Antibody Fv design against the fimbrial assembly protein PilN

The target is the fimbrial assembly protein PilN from Candidatus Electrothrix marina, possibly a single domain of it: MPTSLDLHVTRLIVDQDSVELTGTTDAFKNVNTIKSLLAESDRYADVNIVSATNGKEGEGIRFEIKLQLAGAEGENP

The starting Fv, with its heavy and light chains each numbered sequentially, is: VH: QVQLQQSGAELVKPGASVKLSCKASGYTSLYMRFYWVKQRPGQGLEWIGEILLANGKTNFNEKFKSKATLTVDKSSSTAYMQLSSLTSEDSAVYYCTRKYSLRYWGQGTLVTVSA VL: DIQMTQSPASLSVSVGETVTITCRASENIDGLLAWYQQKQGKSPQLLVYATDLLADGVPSRFSGSGSGTQYSLKINSLQSEDFGSYYCQHTYNYPRTFGGGTKLEIK

The predicted pose of the binder on its target:
Amino acid sequence: MPTSLDLHVTRLIVDQDSVELTGTTDAFKNVNTIKSLLAESDRYADVNIVSATNGKEGEGIRFEIKLQLAGAEGENP
Amino acid sequence: QVQLQQSGAELVKPGASVKLSCKASGYTSLYMRFYWVKQRPGQGLEWIGEILLANGKTNFNEKFKSKATLTVDKSSSTAYMQLSSLTSEDSAVYYCTRKYSLRYWGQGTLVTVSA
Amino acid sequence: DIQMTQSPASLSVSVGETVTITCRASENIDGLLAWYQQKQGKSPQLLVYATDLLADGVPSRFSGSGSGTQYSLKINSLQSEDFGSYYCQHTYNYPRTFGGGTKLEIK
């Protein structure tokens, strides 16, 4: 768990097959760090950065990440 | 404590095929991916591809797409890689790994292709 | 495909010295870069991921840095157990290519 990661979730949209995560952070690099940590968790079939852009004054970097689910519910390994 | 146990060394003739296995134990989940890496003797590492346990979906290095076939068995948490039409260029150690950052590595399987 | 150019290819140094190994990507990889150590006869081991995050159990004398296309692994106060080969790998897109490696040898 990175101790210096600035992350503020502003929107979470949950669908049957995916989760869309929108938030802000204080540096572009942090978006890729967040992607790496989510991908490392083994909770998602795919983790993709949809966008990362400068936000409004004082908001930092706005980002959107899409998390795909594997689909096979209840299946045991 | 995640462990990856790979199948034993293979000595095969050119033109043959071989199927390597990699069994995961310890912490497992349907959302785990297996990654495969090639290392020729005295050479560096090459990323072959990956496969998701839950649905068998793959991503490949195009270089290996016609050479390697990846499959999984959900019930045993085991990944397989079949190498076809073997040549001397396929002689290498093949590793399976787990986690996006390739955190856990199997012990490797030596494949030797000899006339 | 993103090409990863690693330098130097080999390096001969003494215990206690500081070493920097570099990795250049042919295009921007946005910090999605890992480093691996491989000791002779062994499987590779993860050292650093996401440019500068140390894997569990990796000594603090290792550090990663970089951005865009330029990345480095630094080893402060080299120990005898640090000799071996080092590889970078990008995880930005497919294929997730490795650098050519750096062999670190005892002078």

All structures here are computed, and every effect on binding is a judgment drawn from how a model rates the predicted interface, not a measurement.

The first candidate combines heavy p.Tyr31Asn/light p.Leu32Tyr and is predicted to strengthen binding greatly. In CDR-H1, heavy Tyr31 lies against target Asp42, Arg43, Tyr44 and Ala70 without hydrogen bonding to them. The smaller Asn still packs into this site and also hydrogen bonds to the backbone of target Arg43 and Ala70. In CDR-L1, light Leu32 merely rests on target Asn32, whereas Tyr hydrogen bonds to it and reaches target Lys35. Nearby, heavy Arg33 gains a salt bridge to target Asp46 and heavy Ala54 meets target Ala70, while heavy Tyr100 leaves target Ser36 and light Thr51 leaves target Lys29. Both mutations add polar partners for a polar surface, so either could account for the gain. This candidate becomes the template.

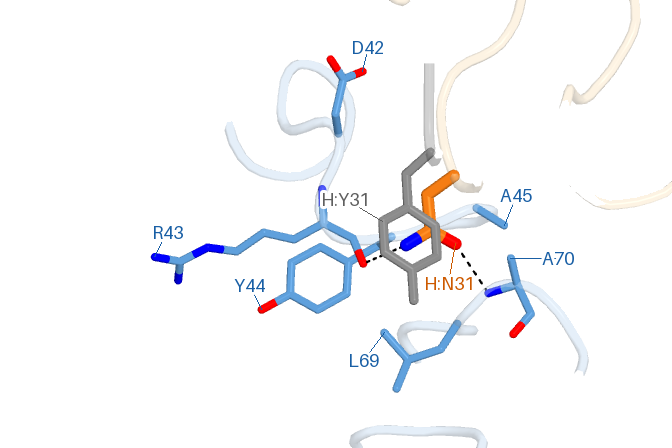
Heavy p.Tyr31Asn, with the old side chain in gray, the new one in orange and target residues, including Arg43, Tyr44, Ala45 and Ala70, in blue. Only one of the repeated predictions is pictured each time, with dashes for its possible hydrogen bonds; the text goes by what most predictions agree on, which may be fewer bonds.

Heavy p.Ala54Met/p.Lys99Tyr is predicted to weaken binding severely. In the template, heavy Lys99 of CDR-H3 forms a salt bridge with target Asp42, hydrogen bonds to the backbone of target Glu40 and packs against both. Heavy Ala54 of CDR-H2 touches target Ala70. The model cannot place the mutant reliably, so its contacts are unknown. Tyr removes a positive charge from an acidic patch, and Met may crowd a spot that Ala fits, but the two effects cannot be separated. The template is kept.

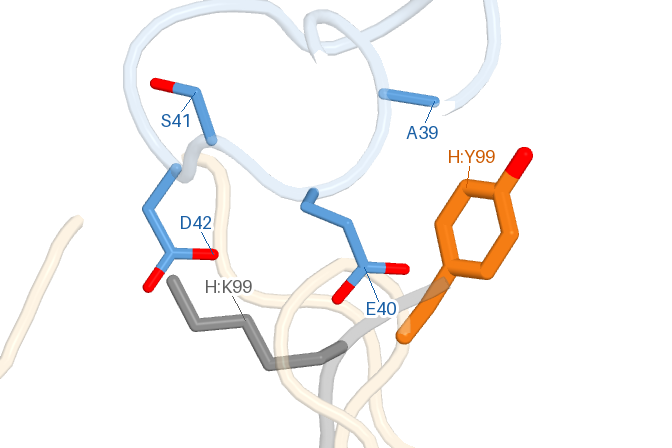
Heavy p.Lys99Tyr, laid onto the template's pose, beside target Ala39, Glu40, Ser41 and Asp42.

With heavy p.Arg103Lys, predicted binding is essentially unchanged. Heavy Arg103 in CDR-H3 forms a salt bridge with target Glu40, while Lys makes no lasting contact with the target. That salt bridge thus appears dispensable, at least when the positive charge remains, perhaps because heavy Lys99 and Ser101 also engage Glu40 in the template. The mutation is not carried forward.

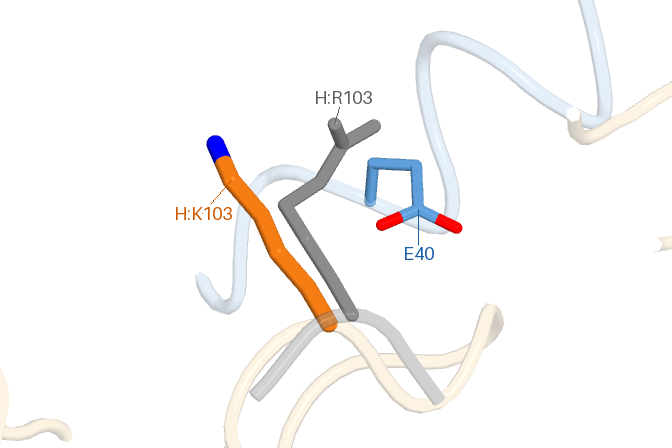
Heavy p.Arg103Lys near target Glu40.

The next candidate, heavy p.Tyr100Arg/light p.Asp30Thr, is predicted to weaken binding. Heavy Tyr100 in CDR-H3 packs on Ala39 of the target's helix. Arg gives up that contact and brings its positive charge close to target Lys35, where repulsion is likely. In CDR-L1, light Asp30 hydrogen bonds through its backbone to target Asn32, which Thr only grazes. Either mutation may contribute, though the charge clash suggests that the acidic patch's taste for cations does not extend along the helix. The template stays.

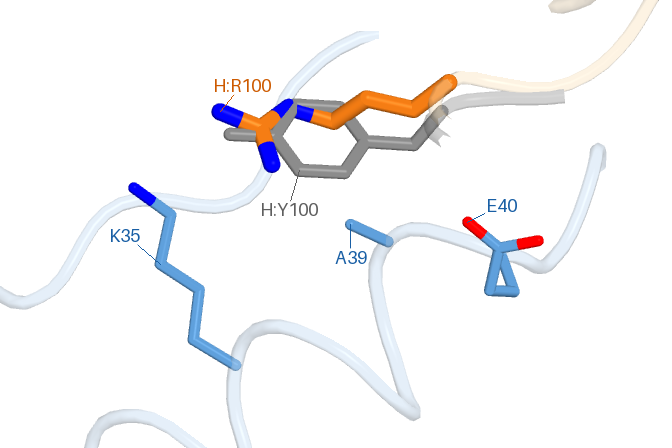
Heavy p.Tyr100Arg with target Lys35, Ala39 and Glu40.

Heavy p.Asn55Leu/p.Tyr100Phe leaves predicted binding about where it was. Phe packs on target Ala39 just as Tyr does, suggesting that the hydroxyl at heavy 100 adds little. In CDR-H2, heavy Asn55 has no consistent target contact, and Leu reaches target Ala70 with no net benefit to the pair. Neither mutation is adopted.

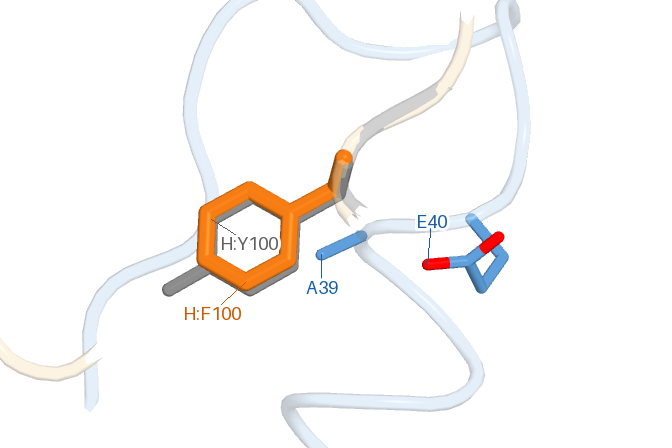
Heavy p.Tyr100Phe with target Ala39 and Glu40.

On its own, heavy p.Tyr100Gly is predicted to weaken binding sharply. The packing on target Ala39 disappears, and Gly only brushes target Glu40. Heavy Ser29 also stops packing on target Asp42. A new hydrogen bond from heavy Asn31 to the Asp42 backbone and a contact between light Leu53 and target Thr33 do not compensate. Taken with the Phe and Arg candidates, this points to a need for an uncharged ring at heavy 100, although Gly may also make CDR-H3 too flexible. The template keeps Tyr.

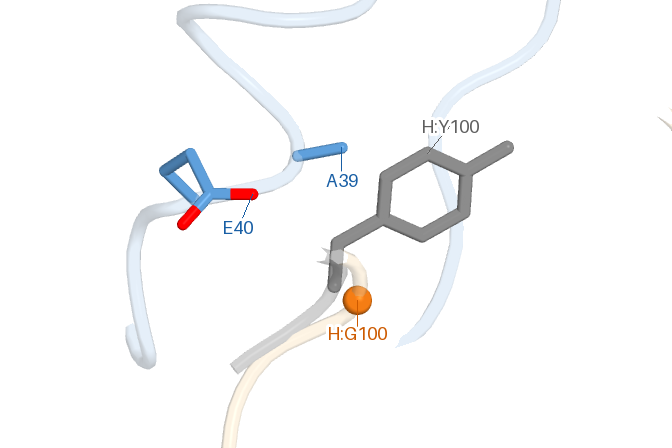
Heavy p.Tyr100Gly with target Ala39 and Glu40.

A large predicted weakening of binding follows heavy p.Asn31Trp/p.Met32His. In the template, heavy Asn31 hydrogen bonds to the backbone of target Arg43 and Ala70, and heavy Met32 lies against target Asp42. No dependable pose emerges for the mutant. Trp is probably too bulky to reproduce the close polar fit of Asn, and His may disturb the neighboring packing, but neither is tested alone. Both are discarded.

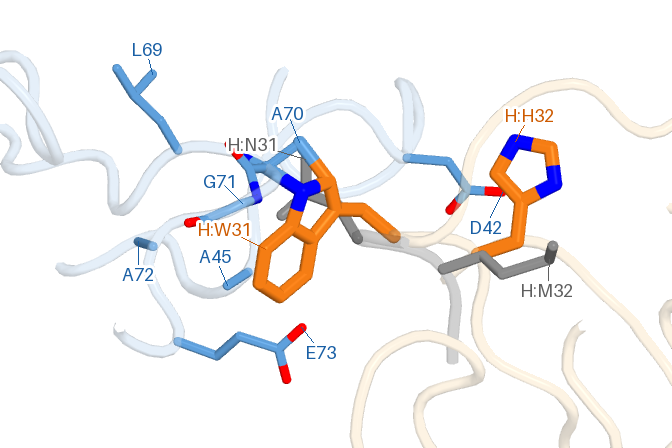
Heavy p.Asn31Trp/p.Met32His with target Asp42, Ala45 and the stretch from Leu69 to Glu73.

Heavy p.Lys57Pro/light p.Tyr32Met is predicted to weaken binding. Light Met32 preserves the packing on target Asn32 and Lys35 but lacks the hydrogen bond that Tyr makes to Asn32. Heavy 57, in CDR-H2, stays clear of the target as either Lys or Pro, though Pro could alter the loop. Elsewhere, heavy Ser29 and Lys99 lose packing on target Asp42, and light Tyr49 loses it on target Glu40, while heavy Asn31 gains a bond to the Asp42 backbone and light Thr51 touches target Lys29. The missing hydrogen bond at light 32 is a plausible cause, but not an isolated one. The template is unchanged.

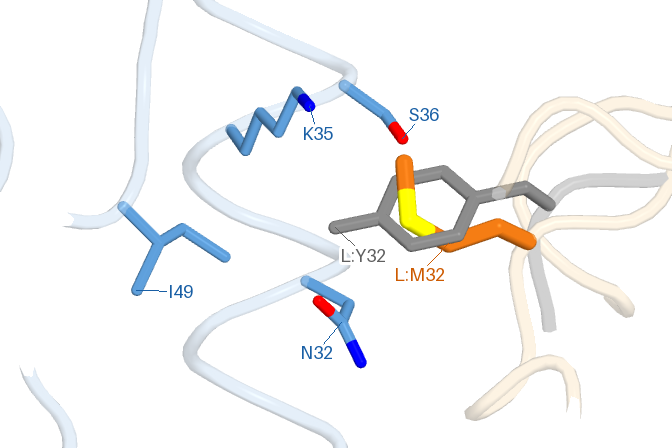
Light p.Tyr32Met with target Asn32, Lys35, Ser36 and Ile49.

For heavy p.Asn31Leu/light p.Tyr32Leu, the prediction is much weaker binding. Heavy Leu31 is similar in size to Asn and still packs on target Arg43, Tyr44 and Ala45, but its side chain cannot hydrogen bond to their backbone. Light Leu32, the starting residue, touches target Asn32 without bonding to it and no longer reaches Lys35. The pose shifts, drawing heavy Ser29 and Ala54 away from target Asp42 and Ala70 and returning heavy Tyr100 to target Ser36. Packing alone seems unable to replace the polar contacts at this pair of positions, and the template stands.

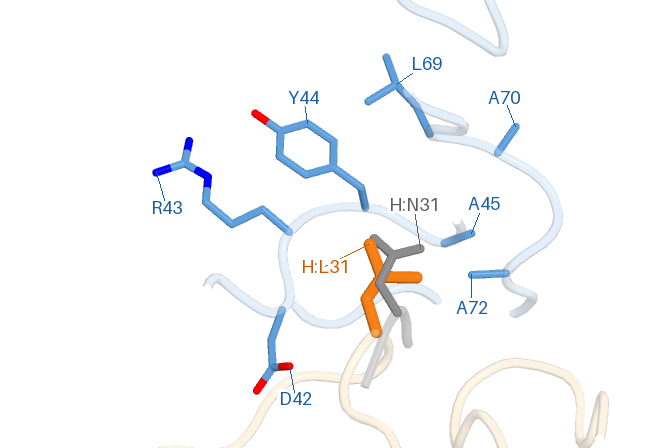
Heavy p.Asn31Leu with target Arg43, Tyr44, Ala45 and Ala70.

Light p.Asp30Glu makes no appreciable difference to predicted binding. The hydrogen bond to target Asn32 comes from the backbone of light 30, and it survives lengthening the side chain while keeping its charge. The template retains Asp.

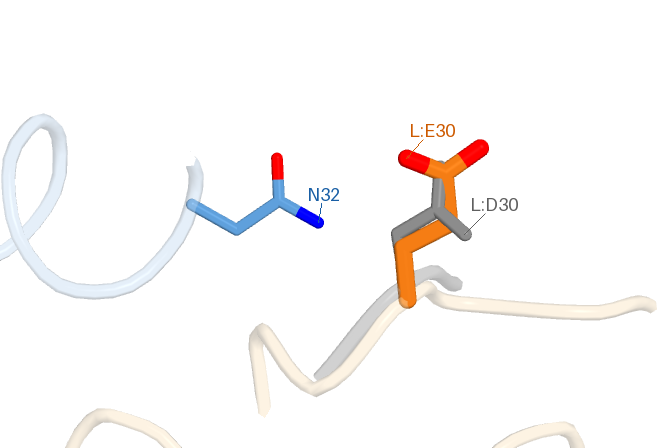
Light p.Asp30Glu beside target Asn32.

Light p.Thr91Gln is predicted to strengthen binding. Neither Thr nor Gln at this CDR-L3 position makes steady contact with the target, so the contacts do not explain the gain. An indirect effect on the neighboring loops is possible but unproven. This candidate becomes the template.

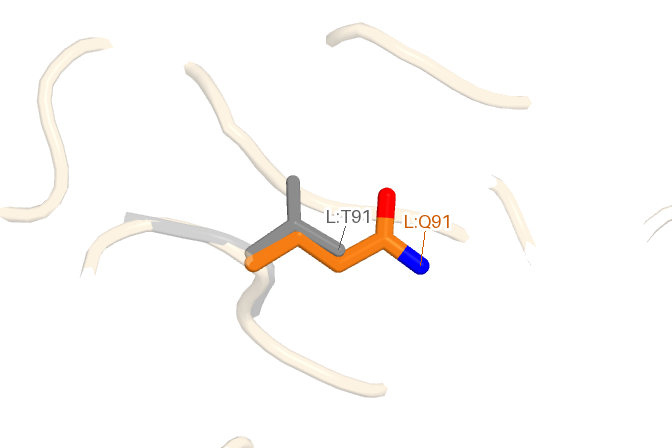
Light p.Thr91Gln, with no target residue close enough to be drawn.

Applied to this updated template, light p.Asp30Glu again leaves predicted binding level. Glu keeps the same backbone hydrogen bond to target Asn32 that Asp makes, so the two acids look interchangeable here. The template is not altered.

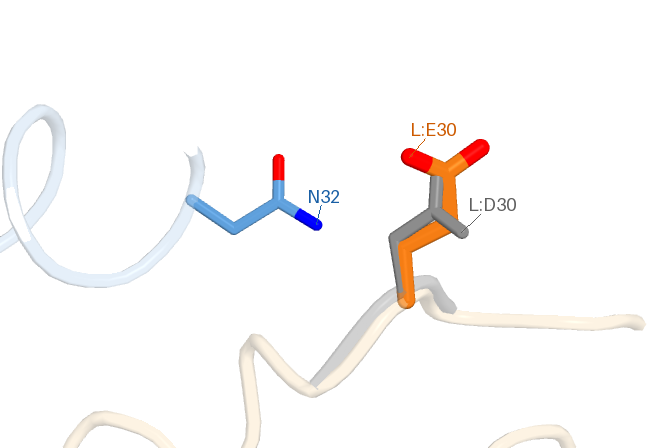
Light p.Asp30Glu, in the design carrying light Gln91, beside target Asn32.

Heavy p.Ser101Glu is predicted to weaken binding drastically. In CDR-H3, heavy Ser101 hydrogen bonds to target Glu40 through both its backbone and its hydroxyl. The mutant cannot be docked with any certainty. The likely reason is that a small hydrogen bond donor gives way to a longer side chain with the same negative charge as Glu40. Ser stays in the template.

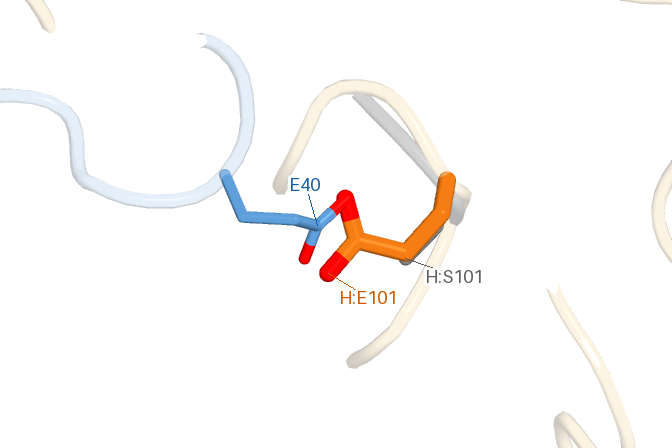
Heavy p.Ser101Glu, laid onto the template's pose, next to target Glu40.

Much weaker binding is also predicted for heavy p.Ser101Arg/light p.Tyr49Met. Besides removing the Ser hydroxyl that bonds to target Glu40, this candidate replaces light Tyr49, a framework residue that packs on target Leu37 and Glu40. Again the model finds no trustworthy arrangement. Arg would complement the charge of Glu40, so the result hints that small size matters at heavy 101, which would fit the Glu mutant too. Losing the Tyr ring could equally be responsible. Neither mutation is kept.

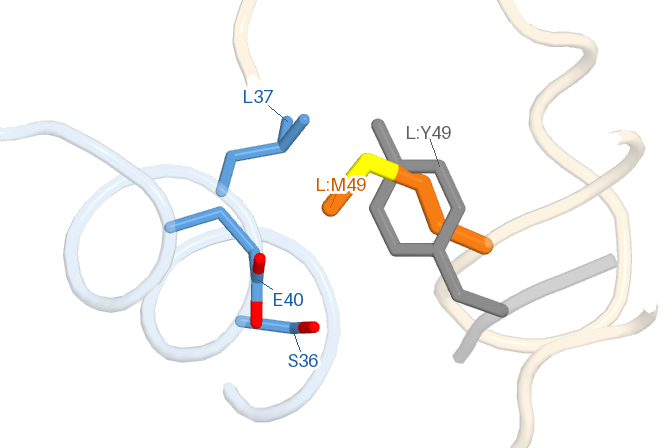
Light p.Tyr49Met with target Ser36, Leu37 and Glu40.

Light p.Asp30Glu/p.Gly31Tyr is predicted to strengthen binding. Light Gly31 in CDR-L1 makes no regular contact, whereas Tyr lays its ring against target Lys29 and Asn32. Light Glu30 now only skims Asn32, so the backbone bond at that position is evidently not essential. Heavy Tyr27 also gains packing on target Glu75, and heavy Arg103 on target Glu40. Because p.Asp30Glu alone is neutral on the same template, the gain most likely comes from light Tyr31 covering more of the target's helix. Both mutations enter the template.

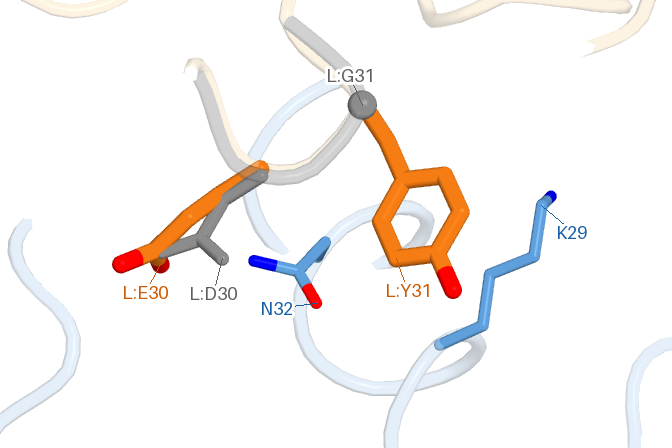
Light p.Asp30Glu/p.Gly31Tyr with target Lys29 and Asn32.

Heavy p.Leu52Asp/p.Ala54Arg is predicted to weaken binding considerably. In CDR-H2, heavy Leu52 packs on target Ala45, a contact that Asp loses. Heavy Arg54 reaches target Ala45 as well as Ala70, but forms no salt bridge. CDR-H1 is disturbed too: heavy Ser29 and Asn31 lose their bonds to the backbone of target Asp42 and Arg43, respectively, and heavy Tyr27 leaves target Glu75, although heavy Leu30 gains packing on Arg43. Charged groups probably suit these small nonpolar target residues poorly, but the blame cannot be divided between the mutations. The template is retained.

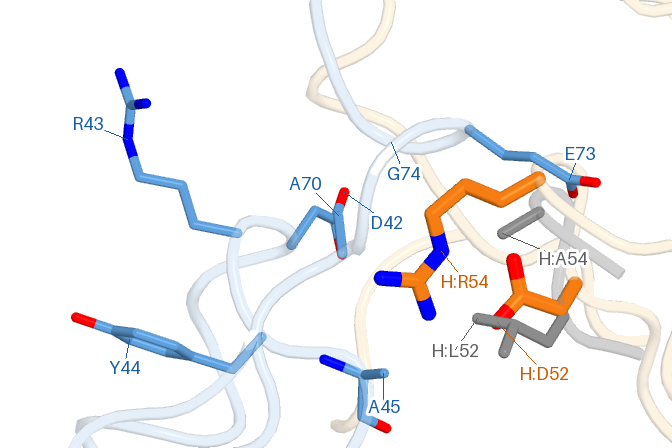
Heavy p.Leu52Asp/p.Ala54Arg with target Asp42, Arg43, Tyr44, Ala45 and Ala70.

The best design overall carries heavy p.Tyr31Asn and light p.Asp30Glu/p.Gly31Tyr/p.Leu32Tyr/p.Thr91Gln. It has a confidently modelled interface and is predicted to bind far more strongly than the starting Fv.

Its sequence is: VH: QVQLQQSGAELVKPGASVKLSCKASGYTSLNMRFYWVKQRPGQGLEWIGEILLANGKTNFNEKFKSKATLTVDKSSSTAYMQLSSLTSEDSAVYYCTRKYSLRYWGQGTLVTVSA VL: DIQMTQSPASLSVSVGETVTITCRASENIEYYLAWYQQKQGKSPQLLVYATDLLADGVPSRFSGSGSGTQYSLKINSLQSEDFGSYYCQHQYNYPRTFGGGTKLEIK

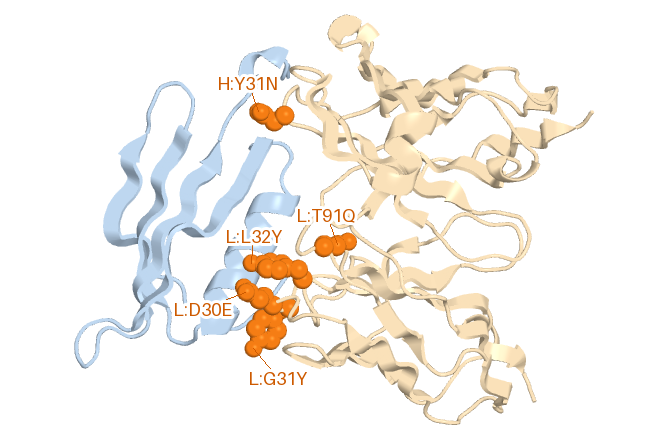
The whole final complex, with the target in pale blue, the binder in pale orange and the side chains that differ from the start as orange spheres.

At the target's acidic Glu40 and Asp42, the predictions favor positive charges and compact hydrogen bond donors. Heavy Arg98 and Lys99 pair with Asp42, and heavy Ser101 bonds to Glu40, against which the heavy Arg103 salt bridge appears optional. The target backbone at Arg43, Ala70 and Gly71 is best served by a small polar side chain, Asn at heavy 31, with nonpolar heavy Leu52 and Ala54 covering target Ala45 and Ala70. Salt bridges from heavy Arg33 to target Asp46 and from light Asp52 to target Lys29 are present in the final model but untested by mutation.

Along the target's helix, the predictions favor aromatic rings: Tyr or Phe at heavy 100 against Ala39, Tyr at light 31 against Lys29 and Asn32, and Tyr at light 32, where it can also hydrogen bond to Asn32. Gln is preferred at light 91 for reasons the contacts do not reveal.

The clearest things to avoid are Gly at heavy 100 and Glu at heavy 101. On the less certain evidence of paired mutations, the predictions also disfavor a cation near target Lys35, Trp or Leu at heavy 31, Arg at heavy 101, charged or larger residues at heavy 52 and 54, and the loss of heavy Lys99, light Tyr32 or light Tyr49.